User: The target is Polymerase beta nucleotidyltransferase domain-containing protein: MNYQPYIDRLKKEKEKEKKLRANRRRRALEVAKELSTLLKNEFGAKKVYLFGSSLSNDTFYLHSDIDLGVEGIAPEKYLRALYEVNALHHGFKVDLIDLETCDDYLKRRILTKGREL

The starting antibody Fv is: VH: DVQLQESGPSLVKPSQTLSLTCSVTGDDFASEAWSWIRKFPGNRLEYMGYVDSDGNTFYNPSLKSRISITRDTSKNQYYLDLNSVTTEDTATYYCANHGLDYWGQGTLVTVSA VL: DIVLTQSPATLSVTPGNSVSLSCRASQSVRSRLHWYQQKSHESPRLLIKYVNDLASGIPSRFRGRGRGTRFRLSINSVETEDFGMYFCQQSLTDLKTFGGGTKLEIK

A model of the two together, with the target as the first chain:
Amino acid sequence: MNYQPYIDRLKKEKEKEKKLRANRRRRALEVAKELSTLLKNEFGAKKVYLFGSSLSNDTFYLHSDIDLGVEGIAPEKYLRALYEVNALHHGFKVDLIDLETCDDYLKRRILTKGREL
Amino acid sequence: DVQLQESGPSLVKPSQTLSLTCSVTGDDFASEAWSWIRKFPGNRLEYMGYVDSDGNTFYNPSLKSRISITRDTSKNQYYLDLNSVTTEDTATYYCANHGLDYWGQGTLVTVSA
Amino acid sequence: DIVLTQSPATLSVTPGNSVSLSCRASQSVRSRLHWYQQKSHESPRLLIKYVNDLASGIPSRFRGRGRGTRFRLSINSVETEDFGMYFCQQSLTDLKTFGGGTKLEIK
């Protein structure tokens, strides 16, 4: 029995899925950079870090599509910042971690494994 | 990596409905919101509206109840219907994502008797 | 509606010189102001998001600044490929609006 046509179809589907995942990760990076600029310009953020896929084994906040760690946002502005970065219809769910109040383990992971934007 | 392409008629008679399709490739169509924009002769750009991932819409008030924007996630397409057109609706029509990062090539629609 | 007024309507420049384009909003748009280039027979191309975030692939000779109601786009050392229309666009509200454009042309 010849299984080669089925094997070829499966390979094609895997390559298609790989391309779609790569495109979504590239789009996520673009959106994250735009959100970093918005957070700095409107909410006083001094530093913004992208993390997430490199931290996939950290279970606390990993259900979101874009994970940002921030420094410098005044406490009273934090919830509005979180709301506004999610209200832009970019197609991603955004989690915003305040590095000045989060637990020390998460802070170290973000600062060592994350990418400053 | 995102590609958008408009399709539909290039000539529409007054009082008819202008219907356009946008086909989207190379991105996560289902999760994003999608927009229509038009450019009149004389280089004036007008935002027409969007449809979001849940099917909710926003429409430019100047288009009142003449406009409808819908989507079909199974086809990676979304649509523009503009009712009761006049010669003032002659324009190049563009599809784009909500953030207006990616635009289609545009399609000229002429409204003429 | 938030009205965006661009000036001047036309800028004539010799390649190699620098230019600055103005966009004024009828009310504050905070930092929700973006810039586009459109050449003849092409679609608009995003240059800058949120006042000063250069879009991917845009050369660093393009620079944005401003806040609130007054914004500027600068092009240092204009190159021949830079000629065309430039539009500002605000996204503070769902009803996005565009400026009337500035045409950049060769002197």

Reply: All structures and binding effects here are computed predictions, not measurements.

User: I number each chain sequentially, marking heavy and light residues H: and L: and leaving target residues unprefixed. L:Y50 rests against E34 and L38, its backbone hydrogen-bonding to N41. Does L:Y50->H confer improved recognition of the target?

Reply: No, predicted recognition worsens sharply, and no reliable binding mode emerges. Histidine may be too small and polar to cover L38.

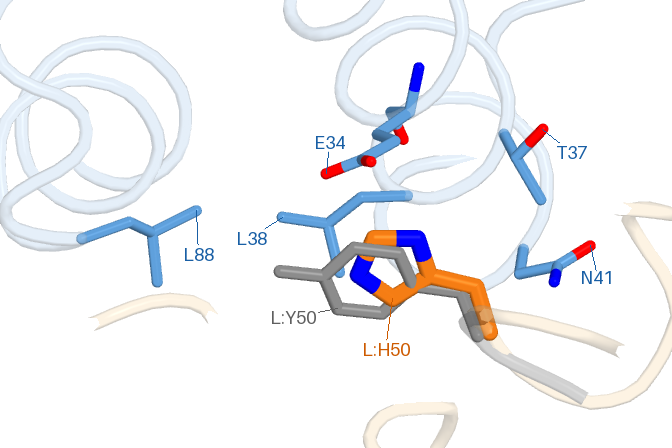
L:Y50->H beside E34, L38 and N41, with the old side chain gray, the new one orange and target residues blue. Each close-up shows one of several predicted models, with close polar atoms joined by dashes; some don't hold up in repeat predictions, and the text doesn't count them.

User: H:A33 touches H89, and L:Y50 touches E34, L38 and N41. What happens to binding in the H:A33->S + L:Y50->L variant?

Reply: It likely goes up, making this the best design so far. Serine adds a hydrogen bond to H89, leucine keeps tyrosine's contacts and adds T37, and H:D27 gains a salt bridge to R24. Either substitution could be responsible.

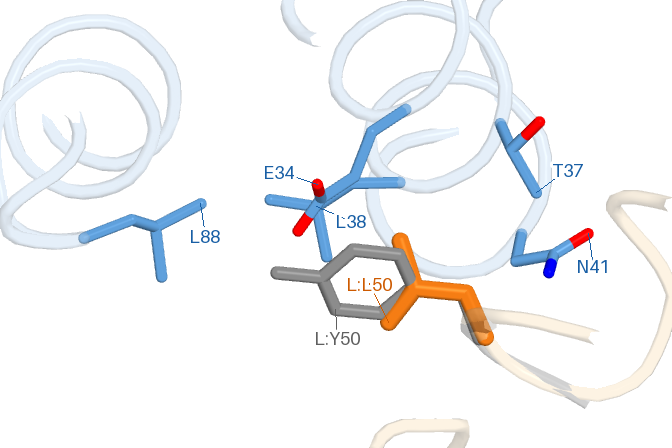
L:Y50->L beside E34, T37 and L38.

User: On the heavy chain, H:Y50 lies against H89. Could H:Y50->L weaken the interaction?

Reply: Yes, it likely weakens it greatly. Leucine loses H89. Although H:H98 gains contacts, the H:S33 hydrogen bond and the salt bridges from H:D27 and H:D101 disappear. The aromatic ring probably steadies this region.

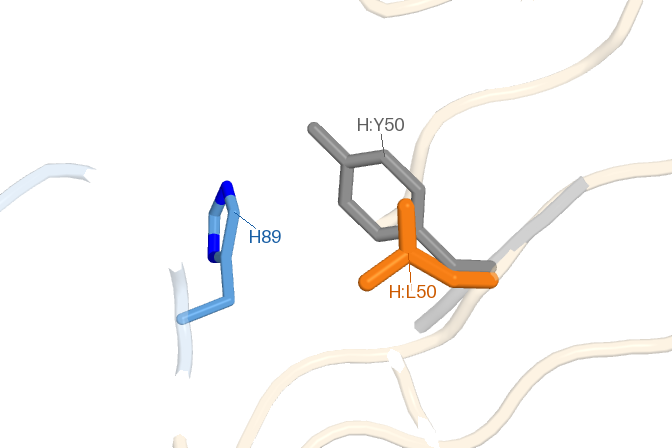
H:Y50->L beside H89.

User: H:D27 forms a salt bridge with R24. How would H:D27->N change the interaction?

Reply: It is predicted to strengthen it, so the substitution carries forward. Asparagine only grazes L20 and R27, and the contacts don't explain the gain.

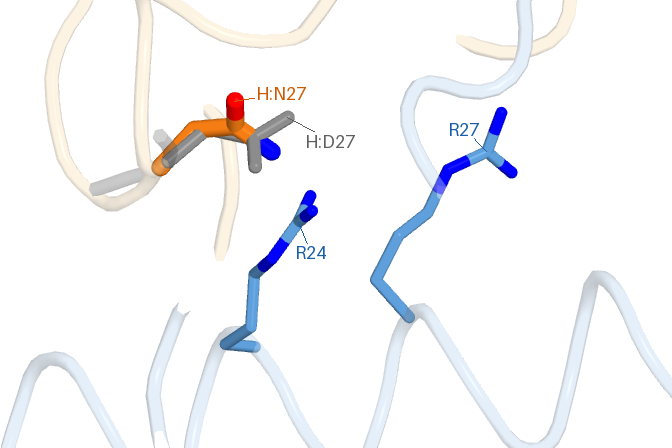
H:D27->N beside R24 and R27.

User: H:S31 hydrogen-bonds to R24 and touches G91, while H:D101 pairs with R27 near the like-charged E34. Would H:S31->Y + H:D101->N be preferred over the best design so far?

Reply: No; neither is predicted to bind better, so the pair is dropped. Tyrosine lies against R24 and G91, and asparagine hydrogen-bonds to E34. Reduced repulsion may offset the lost salt bridge.

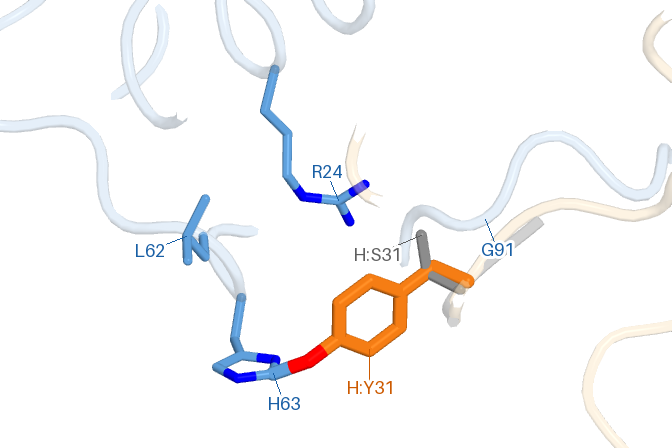
H:S31->Y beside R24 and G91.

User: L:S31 touches N41 and hydrogen-bonds to E42. L:R32 touches L38 and forms salt bridges with E42 and E84. What consequence does L:S31->A + L:R32->L have for binding?

Reply: Predicted binding becomes much weaker, with no dependable placement on the target. Losing both the hydroxyl and the positive charge probably leaves this acidic patch poorly matched.

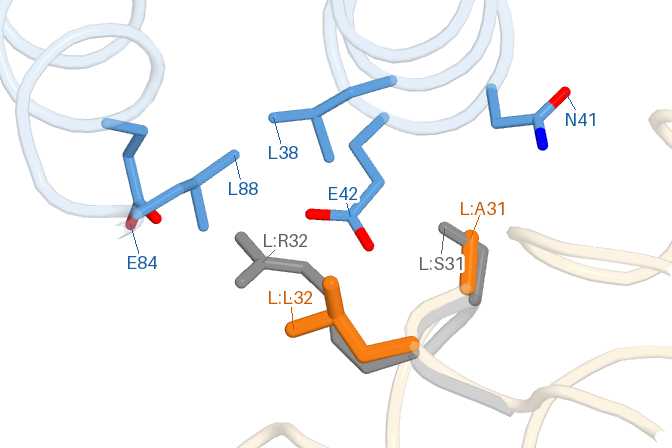
L:S31->A + L:R32->L beside L38, E42 and E84.

User: H:S31 contacts R24 and G91, H:D101 pairs with R27, and L:L50 meets E34, T37, L38 and N41. Does H:S31->K + H:D101->N + L:L50->Y improve recognition?

Reply: Yes, modelled recognition improves, and all three carry forward. Lysine touches G91, though near the positive R24. Asparagine hydrogen-bonds to both R27 and E34, and tyrosine resumes its original contacts, while L:D53 now sits near the like-charged E34. Neutralizing H:D101 while still engaging R27 may help, but no substitution is isolated.

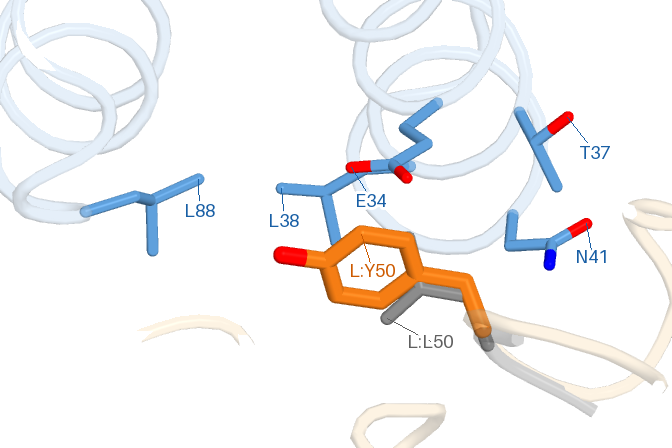
L:L50->Y beside E34, T37 and L38.

User: L:N52 hydrogen-bonds to N41. What happens to binding in the L:N52->W variant?

Reply: It likely drops steeply, and no convincing complex forms. Tryptophan probably cannot fit where the small amide reaches N41.

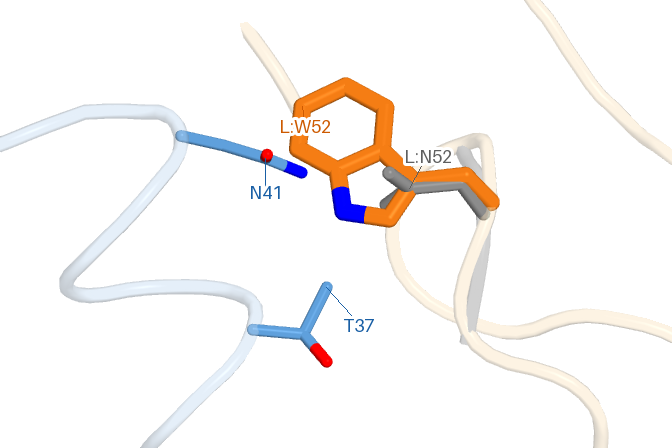
L:N52->W beside T37 and N41.

User: L:R30 and L:R32 each form salt bridges with E42 and E84, with L:R30 also near R80. Could L:R30->Y + L:R32->P weaken the interaction?

Reply: Yes, it likely weakens it severely, leaving the binding mode uncertain. The glutamates presumably need these positive partners, and proline may also distort the loop.

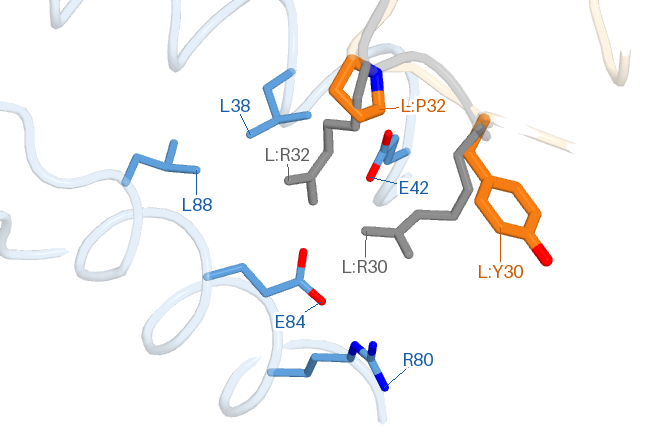
L:R30->Y + L:R32->P beside E42, R80 and E84.

User: H:H98 touches H89 and hydrogen-bonds to the L88 backbone. L:S31 contacts N41 and E42, and L:Y50 covers E34 and L38. How would H:H98->M + L:S31->E + L:Y50->T change the interaction?

Reply: It is expected to weaken it greatly. The antibody shifts: methionine meets D58 and Y105, threonine brushes F60, and glutamate finds no lasting partner. Repulsion from E42 may contribute, but the effects cannot be separated.

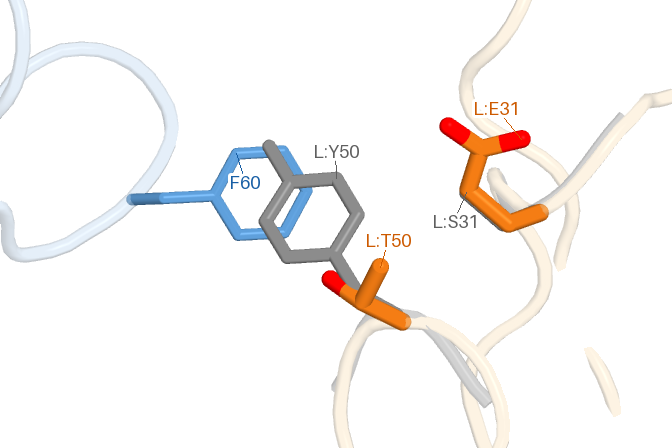
L:S31->E + L:Y50->T, shown with F60.

User: H:Y102 lies against R27 and hydrogen-bonds to E30. Would H:Y102->K be preferred over the best design so far?

Reply: No, the best design so far is predicted to bind better. Lysine makes no stable contact, and other heavy-chain contacts with R24, H90 and G91 are lost. The ring probably helps seat the heavy chain.

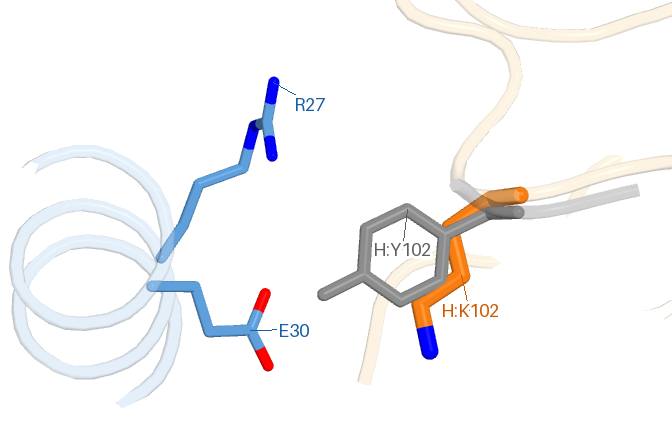
H:Y102->K beside R27 and E30.

User: H:Y102 engages R27 and E30, and L:R32 engages L38, E42 and E84. What consequence does H:Y102->A + L:R32->Y have for binding?

Reply: Computed binding becomes much weaker. The antibody sits differently, with alanine disengaged and the new tyrosine against C102 and D103. Each chain has probably lost an anchor.

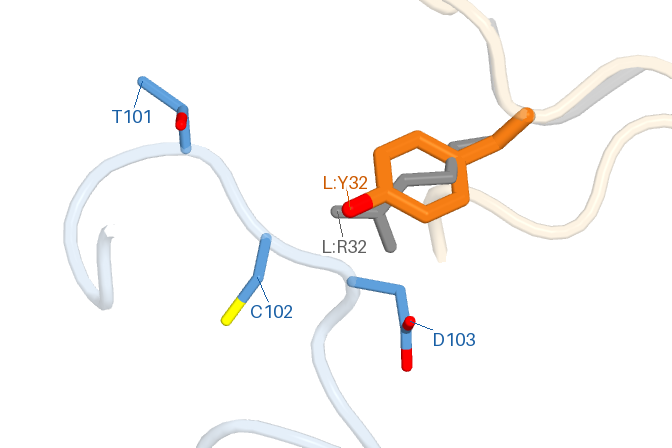
L:R32->Y, shown with T101, C102 and D103.

User: L:S31 hydrogen-bonds to E42, and the framework residue L:K49 forms a salt bridge with E34. Does L:S31->R + L:K49->Y confer improved recognition?

Reply: No, predicted recognition is far worse, without a trustworthy arrangement of the complex. Arginine may crowd serine's spot despite its complementary charge, and tyrosine cannot replace the salt bridge.

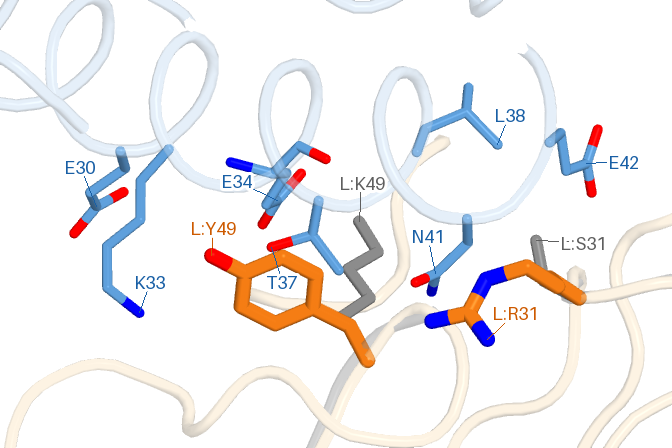
L:S31->R + L:K49->Y beside E34, N41 and E42.

User: H:G26 makes a backbone hydrogen bond to N23, and L:Y50 rests on E34 and L38. What happens to binding in the H:G26->L + L:Y50->N variant?

Reply: It likely falls sharply. The antibody is repositioned, and neither new residue holds a contact. Lost glycine flexibility or lost hydrophobic cover over L38 could be the cause.

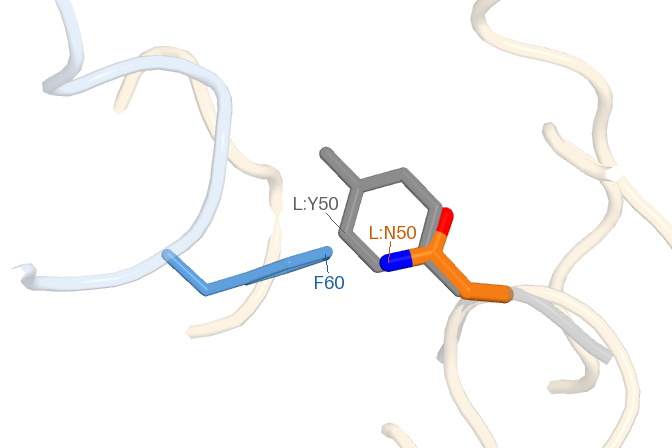
L:Y50->N, shown with F60.

User: L:D53 touches T37 and forms a salt bridge with K33, close to E34. Could L:D53->R weaken the interaction?

Reply: Unlikely; it is predicted to stay similar, so aspartate remains. Arginine still touches K33 and T37 and adds a hydrogen bond to T37. With K33 and E34 both nearby, either charge probably meets a mix of attraction and repulsion.

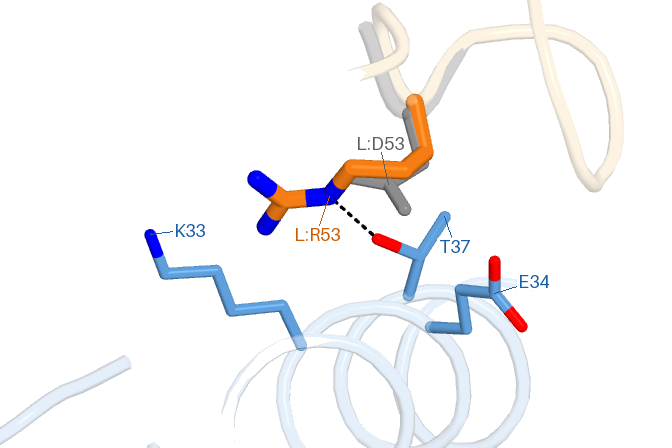
L:D53->R beside K33, E34 and T37.

User: L:S31 touches N41 and hydrogen-bonds to E42 through both backbone and side chain. How would L:S31->T change the interaction?

Reply: It likely wouldn't change it, and serine stays. Threonine makes the same contacts, presumably because it keeps the hydroxyl and adds little bulk.

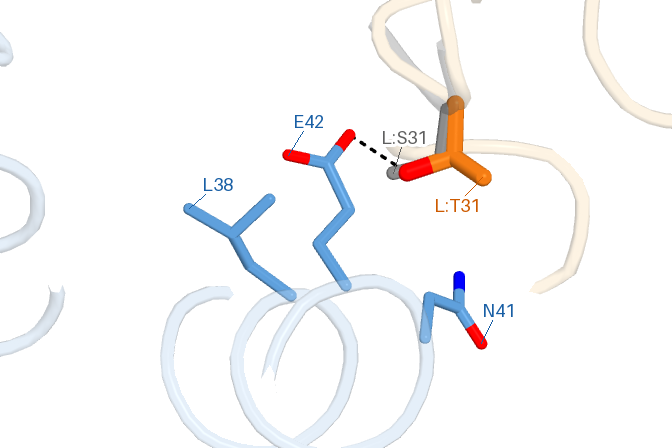
L:S31->T beside L38, N41 and E42.

User: H:Y50 touches H89, and L:R30 pairs with E42 and E84. Would H:Y50->L + L:R30->N be preferred over the best design so far?

Reply: No, the variant is predicted to bind less well. Leucine again loses H89, asparagine touches E42 without salt bridges, and H:E32 loses H90. Both substitutions may contribute.

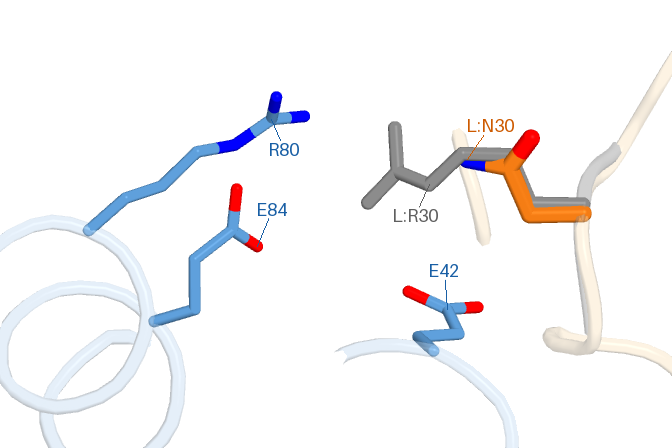
L:R30->N beside E42, R80 and E84.

User: L:S31 sits against N41 and E42. What consequence does L:S31->W have for binding?

Reply: Modelled binding becomes much weaker, and the antibody finds no clear position. Tryptophan lacks the hydroxyl and is probably too large for a site that accepts threonine.

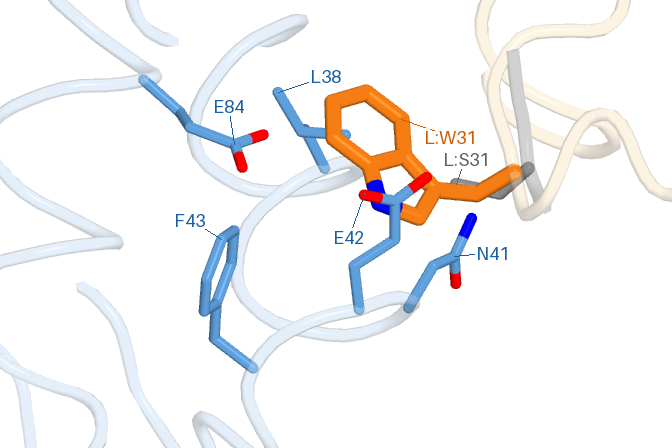
L:S31->W beside N41, E42 and F43.

User: Which design comes out best, and what does this target want from a binder?

Reply: The best carries H:D27->N + H:S31->K + H:A33->S + H:D101->N and is predicted to bind far better than the start: VH: DVQLQESGPSLVKPSQTLSLTCSVTGNDFAKESWSWIRKFPGNRLEYMGYVDSDGNTFYNPSLKSRISITRDTSKNQYYLDLNSVTTEDTATYYCANHGLNYWGQGTLVTVSA VL: DIVLTQSPATLSVTPGNSVSLSCRASQSVRSRLHWYQQKSHESPRLLIKYVNDLASGIPSRFRGRGRGTRFRLSINSVETEDFGMYFCQQSLTDLKTFGGGTKLEIK

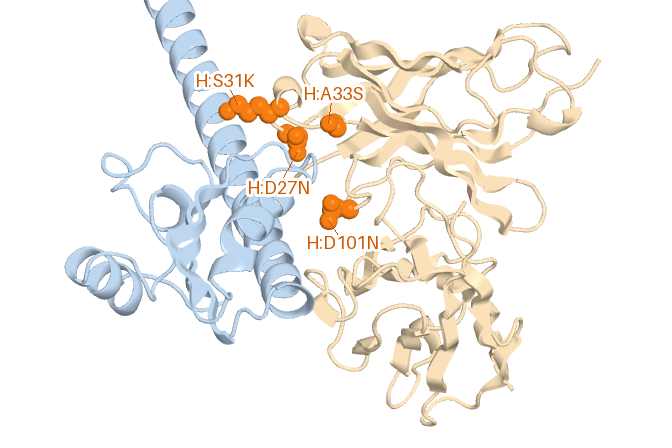
The final complex, with the target pale blue, the binder pale orange and side chains that differ from the start as orange spheres.

On the light chain, the predictions favor positive side chains facing the target's glutamates: L:R30 and L:R32 at E42 and E84, and L:K49 at E34, though these change only in combinations. They also favor a small hydroxyl at L:31, a compact amide at L:52, and a sizeable hydrophobic group, tyrosine or perhaps leucine, at L:50. L:53 tolerates either charge.

On the heavy chain, they favor tyrosines at H:50 against H89 and at H:102 against R27 and E30, with H:S33 and H:H98 hydrogen-bonding to the L88–H89 loop. H:D1, H:D28 and H:E32 keep their salt bridges to target arginines, yet neutral asparagine is preferred at H:27, the only gain isolated to a single substitution, and may also suit H:101.

The predictions argue against very bulky residues at L:31 or L:52, smaller polar ones at L:50, and removing the interface's heavy-chain tyrosines or light-chain arginines.